Q: The target is a bacterial DUF1064 domain-containing protein: MNATERDYGLLLEARKRAGEIAEYHFEALTLLLAADTRYTPDFFVVLAGGECELHEVKGFYRDDAKVKAQVCARLYPFRVKVVRRDGKGWTIEEVRP

The starting nanobody, numbered sequentially along its chain, is: EVQLQESGGGLVQAGGSLRLSCAASGSLSKFELLGWYRQAPGKQREVVAVILRDGITIYVDSVKGRFTISRDNAKNTVYLQMNSLKPEDTAVYYCNVYDEEEDKDAEWGKGTLVTVSS

Predicted complex (target, then binder):
Amino acid sequence: MNATERDYGLLLEARKRAGEIAEYHFEALTLLLAADTRYTPDFFVVLAGGECELHEVKGFYRDDAKVKAQVCARLYPFRVKVVRRDGKGWTIEEVRP
Amino acid sequence: EVQLQESGGGLVQAGGSLRLSCAASGSLSKFELLGWYRQAPGKQREVVAVILRDGITIYVDSVKGRFTISRDNAKNTVYLQMNSLKPEDTAVYYCNVYDEEEDKDAEWGKGTLVTVSS
Repeated sequence: MNATERDYGLLLEARKRAGEIAEYHFEALTLLLAADTRYTPDFFVVLAGGECELHEVKGFYRDDAKVKAQVCARLYPFRVKVVRRDGKGWTIEEVRP
Repeated sequence: EVQLQESGGGLVQAGGSLRLSCAASGSLSKFELLGWYRQAPGKQREVVAVILRDGITIYVDSVKGRFTISRDNAKNTVYLQMNSLKPEDTAVYYCNVYDEEEDKDAEWGKGTLVTVSS
């Protein structure tokens, strides 16, 4: 876990303490995208309402991470979000299937 | 066992400013996470801003650039400076602290009401 992932994890902890999310887990799922291609999102997040999301923390742009997130969003019923530190906050983008 | 008391709320016009204070009964230095939260009528409580033990601050997107969280360890106080207030910022504001070693929050206080009129 790098420093950017740790900081996002603490923000998720704050969201859990607020009641916005029920759970979050670092690298808890590895999803098959093809026979020999796997994707482990940084965070698995369960919203207070029970919906599940996958959050990918982006330190630097990487083309293969973007492709895997896009394929994942198409294959699985999870919303996939890419989060990036943006000054003292975070930019969150939903990946379109 | 740390107790927290929020103050500084009130009625302001849109575009105005307020400074909220969170007075703690003891030292804040052990907590990994100090935060301000808010709850609008009929909505769930949400994170507004947090400050980490190492001093890094994090804001939700809706308040970034307008709100500033800070701490004064000598006074055992956390602050939220709220500028460019919008009617959407109307809520009861709460502070809380998180002790990672005990996996425990302080008890939630009564909060302080902020009302932003248009």

A: All structures and binding effects here are computed, not measured.

Q: Binder Tyr98, in CDR3, lies against target Glu13 and Arg17. If p.Tyr98Ile were the only difference, would predicted binding stay the same?

A: No, it would decrease. Isoleucine keeps both contacts and adds target Ala14, while binder Glu32 and Glu100 reach target Leu10. These gains leave the decline unexplained.

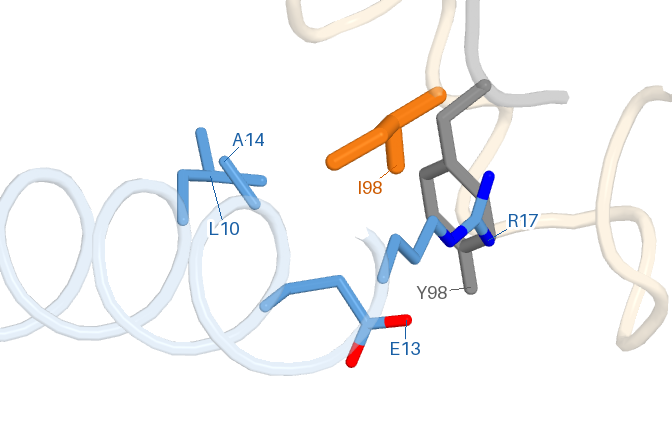
Mutation p.Tyr98Ile near target Leu10, Glu13, Ala14 and Arg17, with the old side chain gray, the new orange and target residues blue. In every panel, a dashed line is a polar contact in that particular model; the text goes by what most predictions agree on, which may be fewer bonds.

Q: Binder Ile56, in CDR2, grazes target Asp7 and Arg85. Will p.Ile56Leu strengthen modelled binding?

A: No, it weakens it. Leucine settles against Asp7 and leaves Arg85, and a hydrocarbon probably gains little beside a carboxylate.

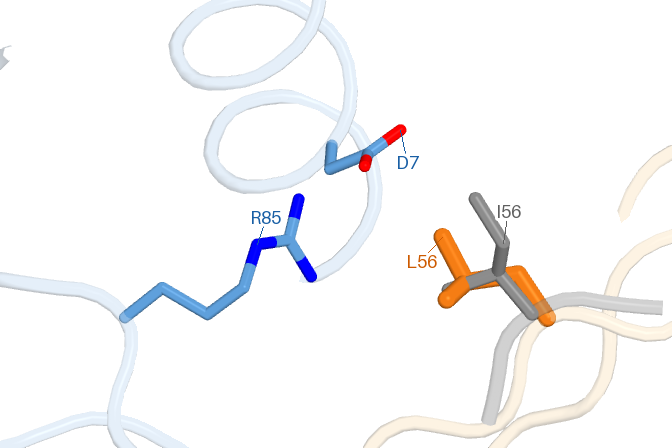
Mutation p.Ile56Leu near target Asp7 and Arg85.

Q: Binder Leu33, in CDR1, rests on target Ala14. Is p.Leu33Ala expected to make the binder stick better?

A: No, much worse, and the model finds no reliable placement. Alanine is probably too short to cover this hydrophobic spot on the helix.

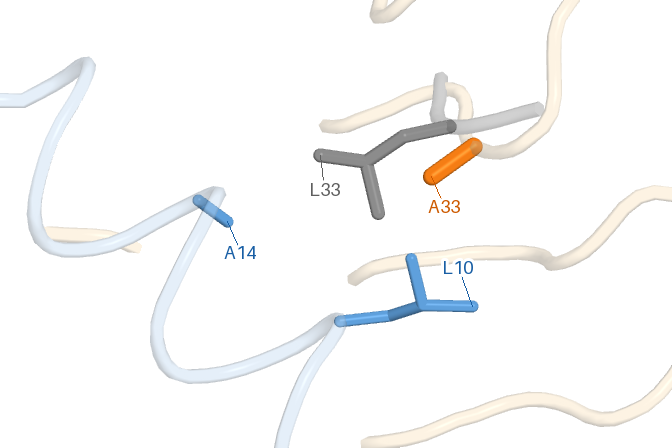
Mutation p.Leu33Ala near target Leu10 and Ala14.

Q: Binder Asp103, in CDR3, sits near the similarly charged target Glu13. True or false: p.Asp103Gly would outperform the working design in predicted binding.

A: False, it would underperform. Glycine only brushes target Arg17. Added loop flexibility may cost more than removing the repulsion saves.

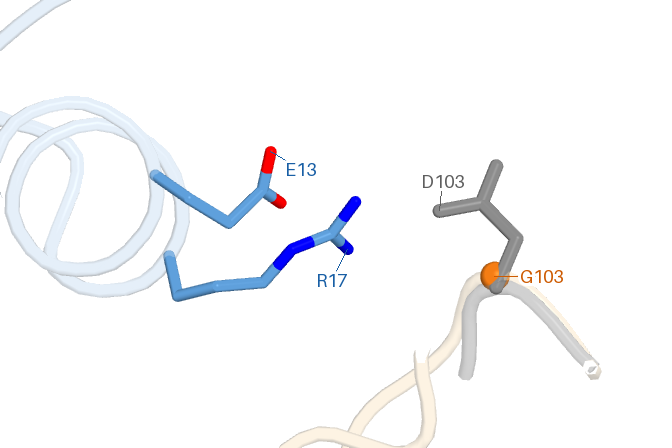
Mutation p.Asp103Gly near target Glu13 and Arg17.

Q: Binder Leu52, in CDR2, touches target Leu10, Ile56 skims target Asp7 and Arg85, and Tyr98 meets target Glu13 and Arg17. Is predicted binding impaired by p.Leu52Ala/p.Ile56Leu/p.Tyr98Arg?

A: Yes, severely. This candidate has no dependable pose, so its contacts cannot be read, and no single mutation can be blamed.

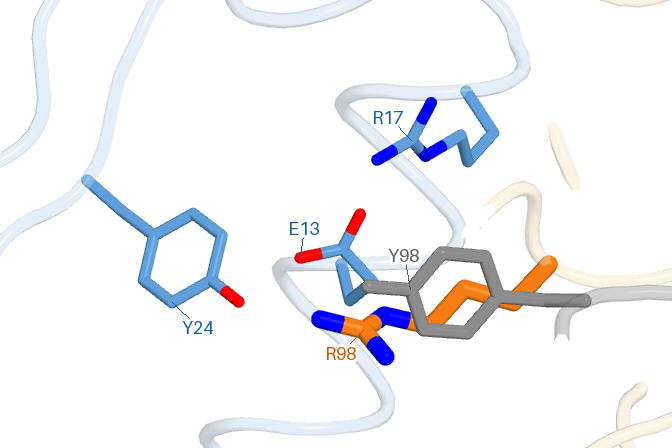
Mutation p.Tyr98Arg, laid onto the earlier pose, near target Glu13, Arg17 and Tyr24.

Q: Binder Glu102, in CDR3, makes no lasting target contact. With p.Glu102Ser alone, would computed binding stay the same?

A: No, it would increase, making this the working design. Serine makes no steady contact either, but binder Thr57 gains a hydrogen bond to target Lys88. The benefit seems indirect, perhaps from thinning the loop's negative charge.

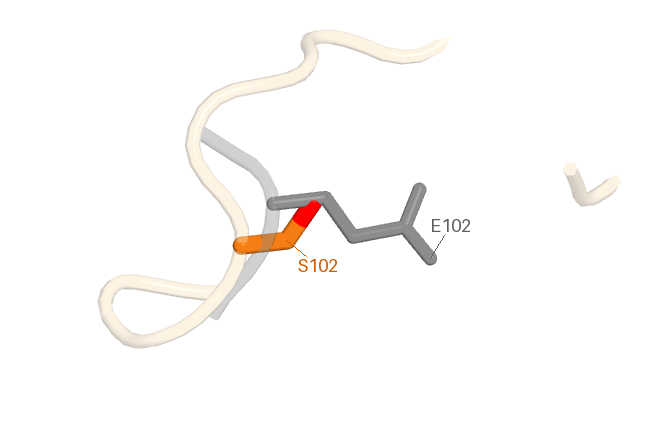
Mutation p.Glu102Ser, with no target residue close enough to draw.

Q: Binder Thr57 now bonds to target Lys88, and Tyr98 touches target Leu10, Glu13 and Arg17. Will p.Thr57Gln/p.Tyr98Asn tighten predicted binding?

A: No, it is about as strong, and the working design stays. Glutamine preserves the hydrogen bond, while asparagine touches only Glu13. Binder Asp54 moves away from the like charge of target Asp7, which might offset the lost packing.

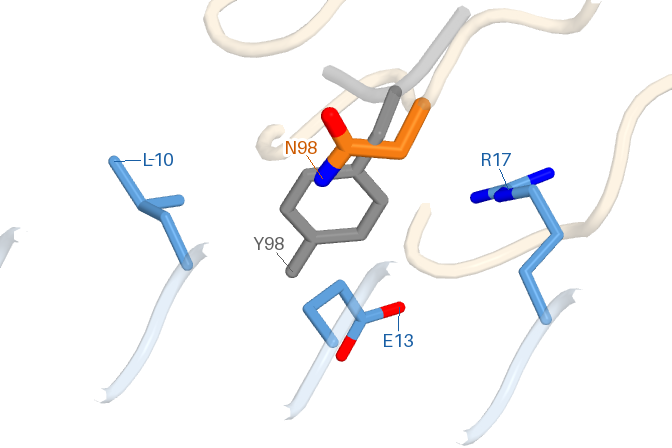
Mutation p.Tyr98Asn near target Leu10, Glu13 and Arg17.

Q: Binder Leu52 contacts target Asp7 and Leu10, and Thr57 still bonds to target Lys88. Does p.Leu52Tyr/p.Thr57Glu improve modelled binding?

A: Yes, and both mutations enter the working design. Tyrosine stays against Leu10 and hydrogen-bonds to its backbone, glutamate only grazes Lys88, and binder Asp54 is no longer close to target Asp7. A ring that both packs and bonds plausibly suits this helix, though neither mutation is tested alone.

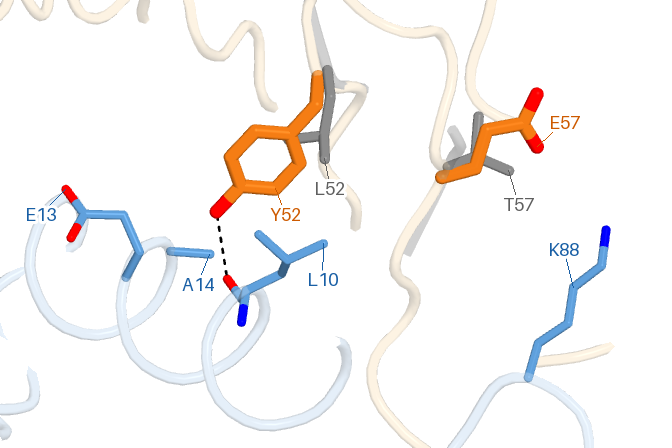
Mutations p.Leu52Tyr/p.Thr57Glu near target Leu10, Glu13, Ala14 and Lys88, with the old binder laid onto the new pose.

Q: Binder Ile58 covers target Leu10 and Leu11, Tyr59 leans on target Lys88, and Asp105 forms a salt bridge with target Arg17. True or false: p.Ile58Ala/p.Tyr59Asn/p.Asp105Tyr would beat the working design in predicted binding.

A: False, they would roughly tie, so nothing carries forward. Alanine only skims target Lys88, Gly89 and Trp90, and asparagine pairs backbones with Lys88. The new tyrosine lies against target Glu13 and Arg17 and hydrogen-bonds to Glu13. These gains may balance the lost salt bridge and leucine contacts.

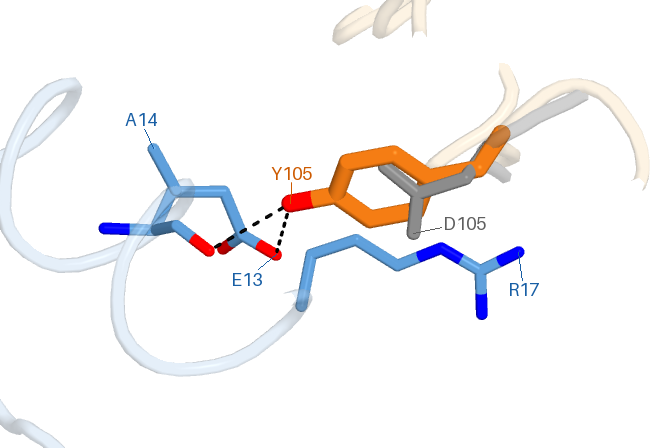
Mutation p.Asp105Tyr near target Glu13, Ala14 and Arg17, with the old binder laid onto the new pose.

Q: Binder Ile58 sits on target Leu10 and Leu11, and Tyr98 on target Arg17. Is computed binding impaired by p.Ile58Leu/p.Tyr98Phe?

A: Yes, it is. Leucine shifts to target Lys88 and Trp90, and phenylalanine to target Leu10 and Glu13. Both give up their former partners, so either could be responsible.

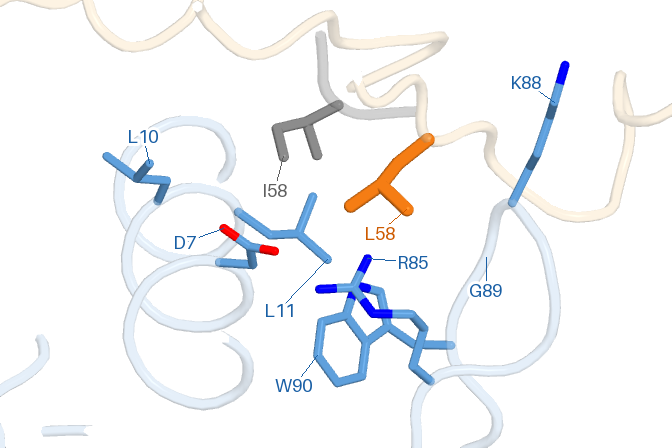
Mutation p.Ile58Leu near target Asp7, Leu10, Leu11, Arg85, Lys88, Gly89 and Trp90.

Q: Binder Val50 meets target Ala14, Ile56 meets target Leu10, and Tyr98 meets target Arg17. With p.Val50Ile/p.Ile56Phe/p.Tyr98Arg, would predicted binding stay the same?

A: No, it would fall sharply. Isoleucine moves to target Leu11, phenylalanine reaches target Arg85, and arginine forms a salt bridge with target Glu13. However, binder Glu46 and Asp105 approach target Glu20 and Glu13 respectively, and those repulsions may contribute.

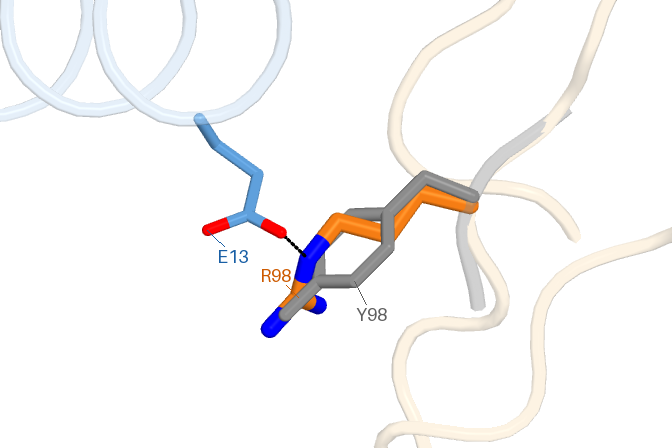
Mutation p.Tyr98Arg near target Glu13, with the old binder laid onto the new pose.

Q: Binder Ile58 still touches target Leu10 and Leu11, and Tyr98 target Arg17. Will p.Ile58Val/p.Tyr98Asp engage the target more strongly in the model?

A: No, far less strongly. Valine contacts Leu11 and target Trp90. Aspartate forms a salt bridge with Arg17 but sits near target Glu13. With opposite charges adjacent on the helix, either charge at binder position 98 may meet repulsion, although the accompanying mutations cloud that inference.

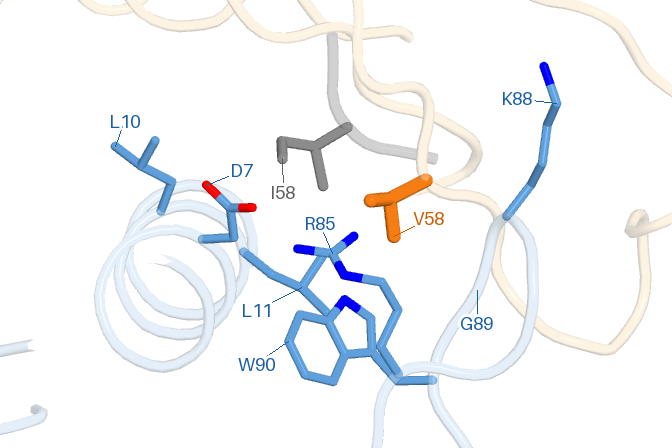
Mutation p.Ile58Val near target Asp7, Leu10, Leu11, Arg85, Lys88, Gly89 and Trp90.

Q: Binder Leu33 rests on target Ala14 in this working design too. Does p.Leu33Ala improve predicted binding here?

A: No, it makes it worse. Alanine holds no steady contact, and binder Glu46 nears the like charge of target Glu20. Both results suggest that this position needs leucine's reach.

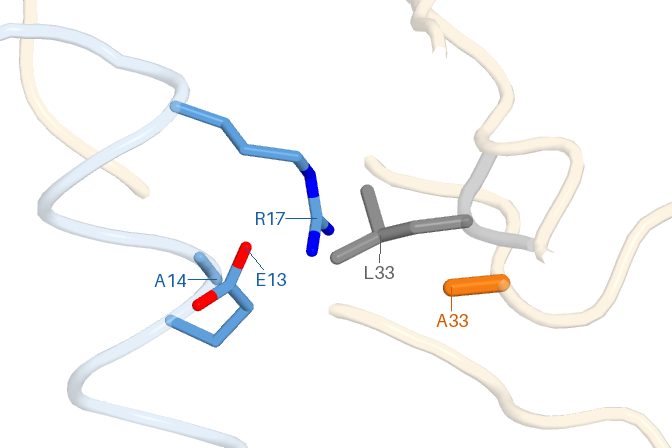
Mutation p.Leu33Ala near target Glu13, Ala14 and Arg17.

Q: Binder Ile56 touches target Leu10, and Asp105 pairs with target Arg17. True or false: p.Ile56Trp/p.Asp105Pro would outperform the working design in computed binding.

A: True, and it becomes the working design. Tryptophan lies against target Arg85 and Trp90 and hydrogen-bonds to the backbone of target Gly87. Proline touches Arg17 without a salt bridge, and binder Gln44 bonds to the backbone of target Ala18. A broad ring plausibly suits the flat arginine and tryptophan side chains, but the mutations' contributions cannot be separated.

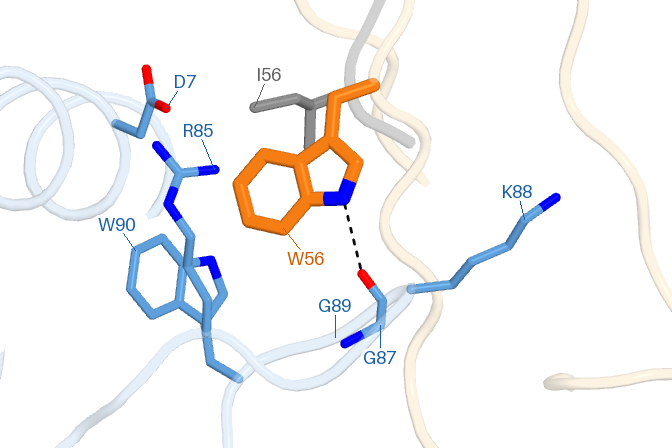
Mutation p.Ile56Trp near target Asp7, Arg85, Gly87, Lys88, Gly89 and Trp90, with the old binder laid onto the new pose.

Q: Binder Trp56 engages target Arg85, Gly87 and Trp90, Ile58 now touches target Lys88 and Gly89, and Pro105 touches target Arg17. Is predicted binding impaired by p.Trp56Phe/p.Ile58Asp/p.Pro105Ser?

A: Not at all; it is enhanced, and all three join the working design. Phenylalanine nestles against Arg85, Gly89 and Trp90, aspartate hydrogen-bonds to the Trp90 backbone, and serine bonds to Arg17. Together these may outweigh the contacts that binder Glu57 and Tyr59 lose with Lys88.

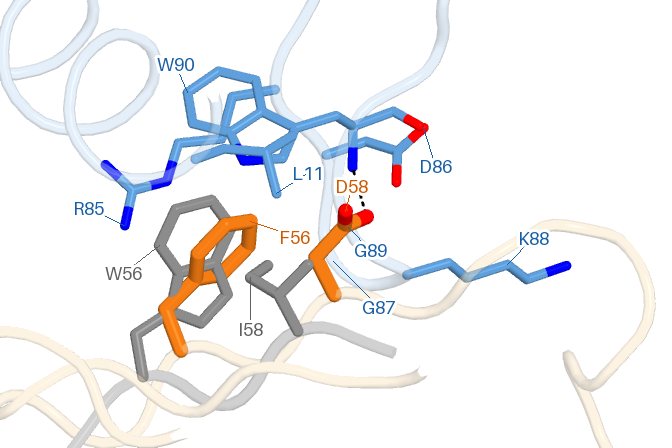
Mutations p.Trp56Phe/p.Ile58Asp near target Leu11, Arg85, Asp86, Gly87, Lys88, Gly89 and Trp90.

Q: Binder Phe56 lies against target Arg85, Gly89 and Trp90. If p.Phe56Tyr were the only difference, would modelled binding stay the same?

A: No, it would decrease. Tyrosine keeps only Arg85, and binder Tyr52 loses a hydrogen bond to Trp90. The added hydroxyl probably unseats the ring, despite a regained salt bridge between binder Glu57 and target Lys88.

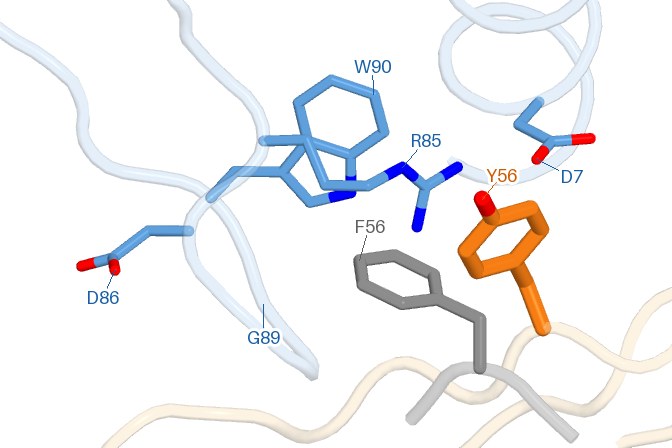
Mutation p.Phe56Tyr near target Asp7, Arg85, Asp86, Gly89 and Trp90.

Q: Which design is best overall?

A: The one carrying p.Leu52Tyr/p.Ile56Phe/p.Thr57Glu/p.Ile58Asp/p.Glu102Ser/p.Asp105Ser. It has a confidently modelled interface and is predicted to bind far better than the start: EVQLQESGGGLVQAGGSLRLSCAASGSLSKFELLGWYRQAPGKQREVVAVIYRDGFEDYVDSVKGRFTISRDNAKNTVYLQMNSLKPEDTAVYYCNVYDEESDKSAEWGKGTLVTVSS

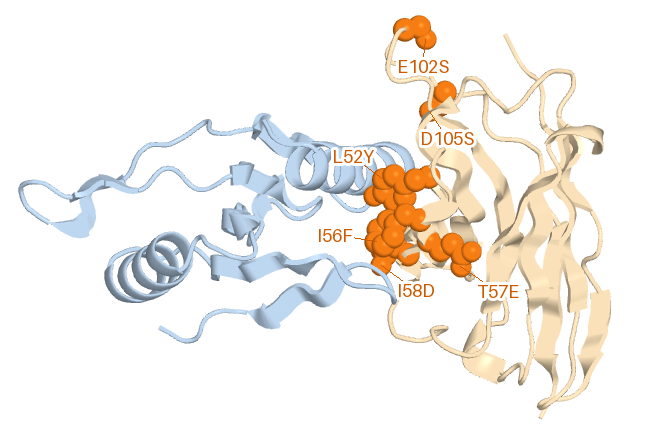
The final complex, with the target pale blue, the binder pale orange and side chains that differ from the start as orange spheres.

Q: What does this target want from a binder?

A: The predictions favor hydrophobic cover along the target helix, with binder Leu33 and Tyr52 on Leu10, Val50 on Leu11, and framework Tyr37 and Val47 around Ala14. Near target Arg85, Gly89 and Trp90, they favor phenylalanine at binder position 56, with Asp58 bonding to the backbone. Around target Glu13 and Arg17, they favor binder Tyr98 for packing, Asp103 for a salt bridge with Arg17 and Ser105 for a hydrogen bond to it. Nearby, serine is preferred to glutamate at binder position 102.

On the binder, they argue against alanine at 33, leucine or tyrosine at 56, isoleucine at 98 and glycine at 103. Charges at 98 also look unfavorable, though they appear only alongside other mutations.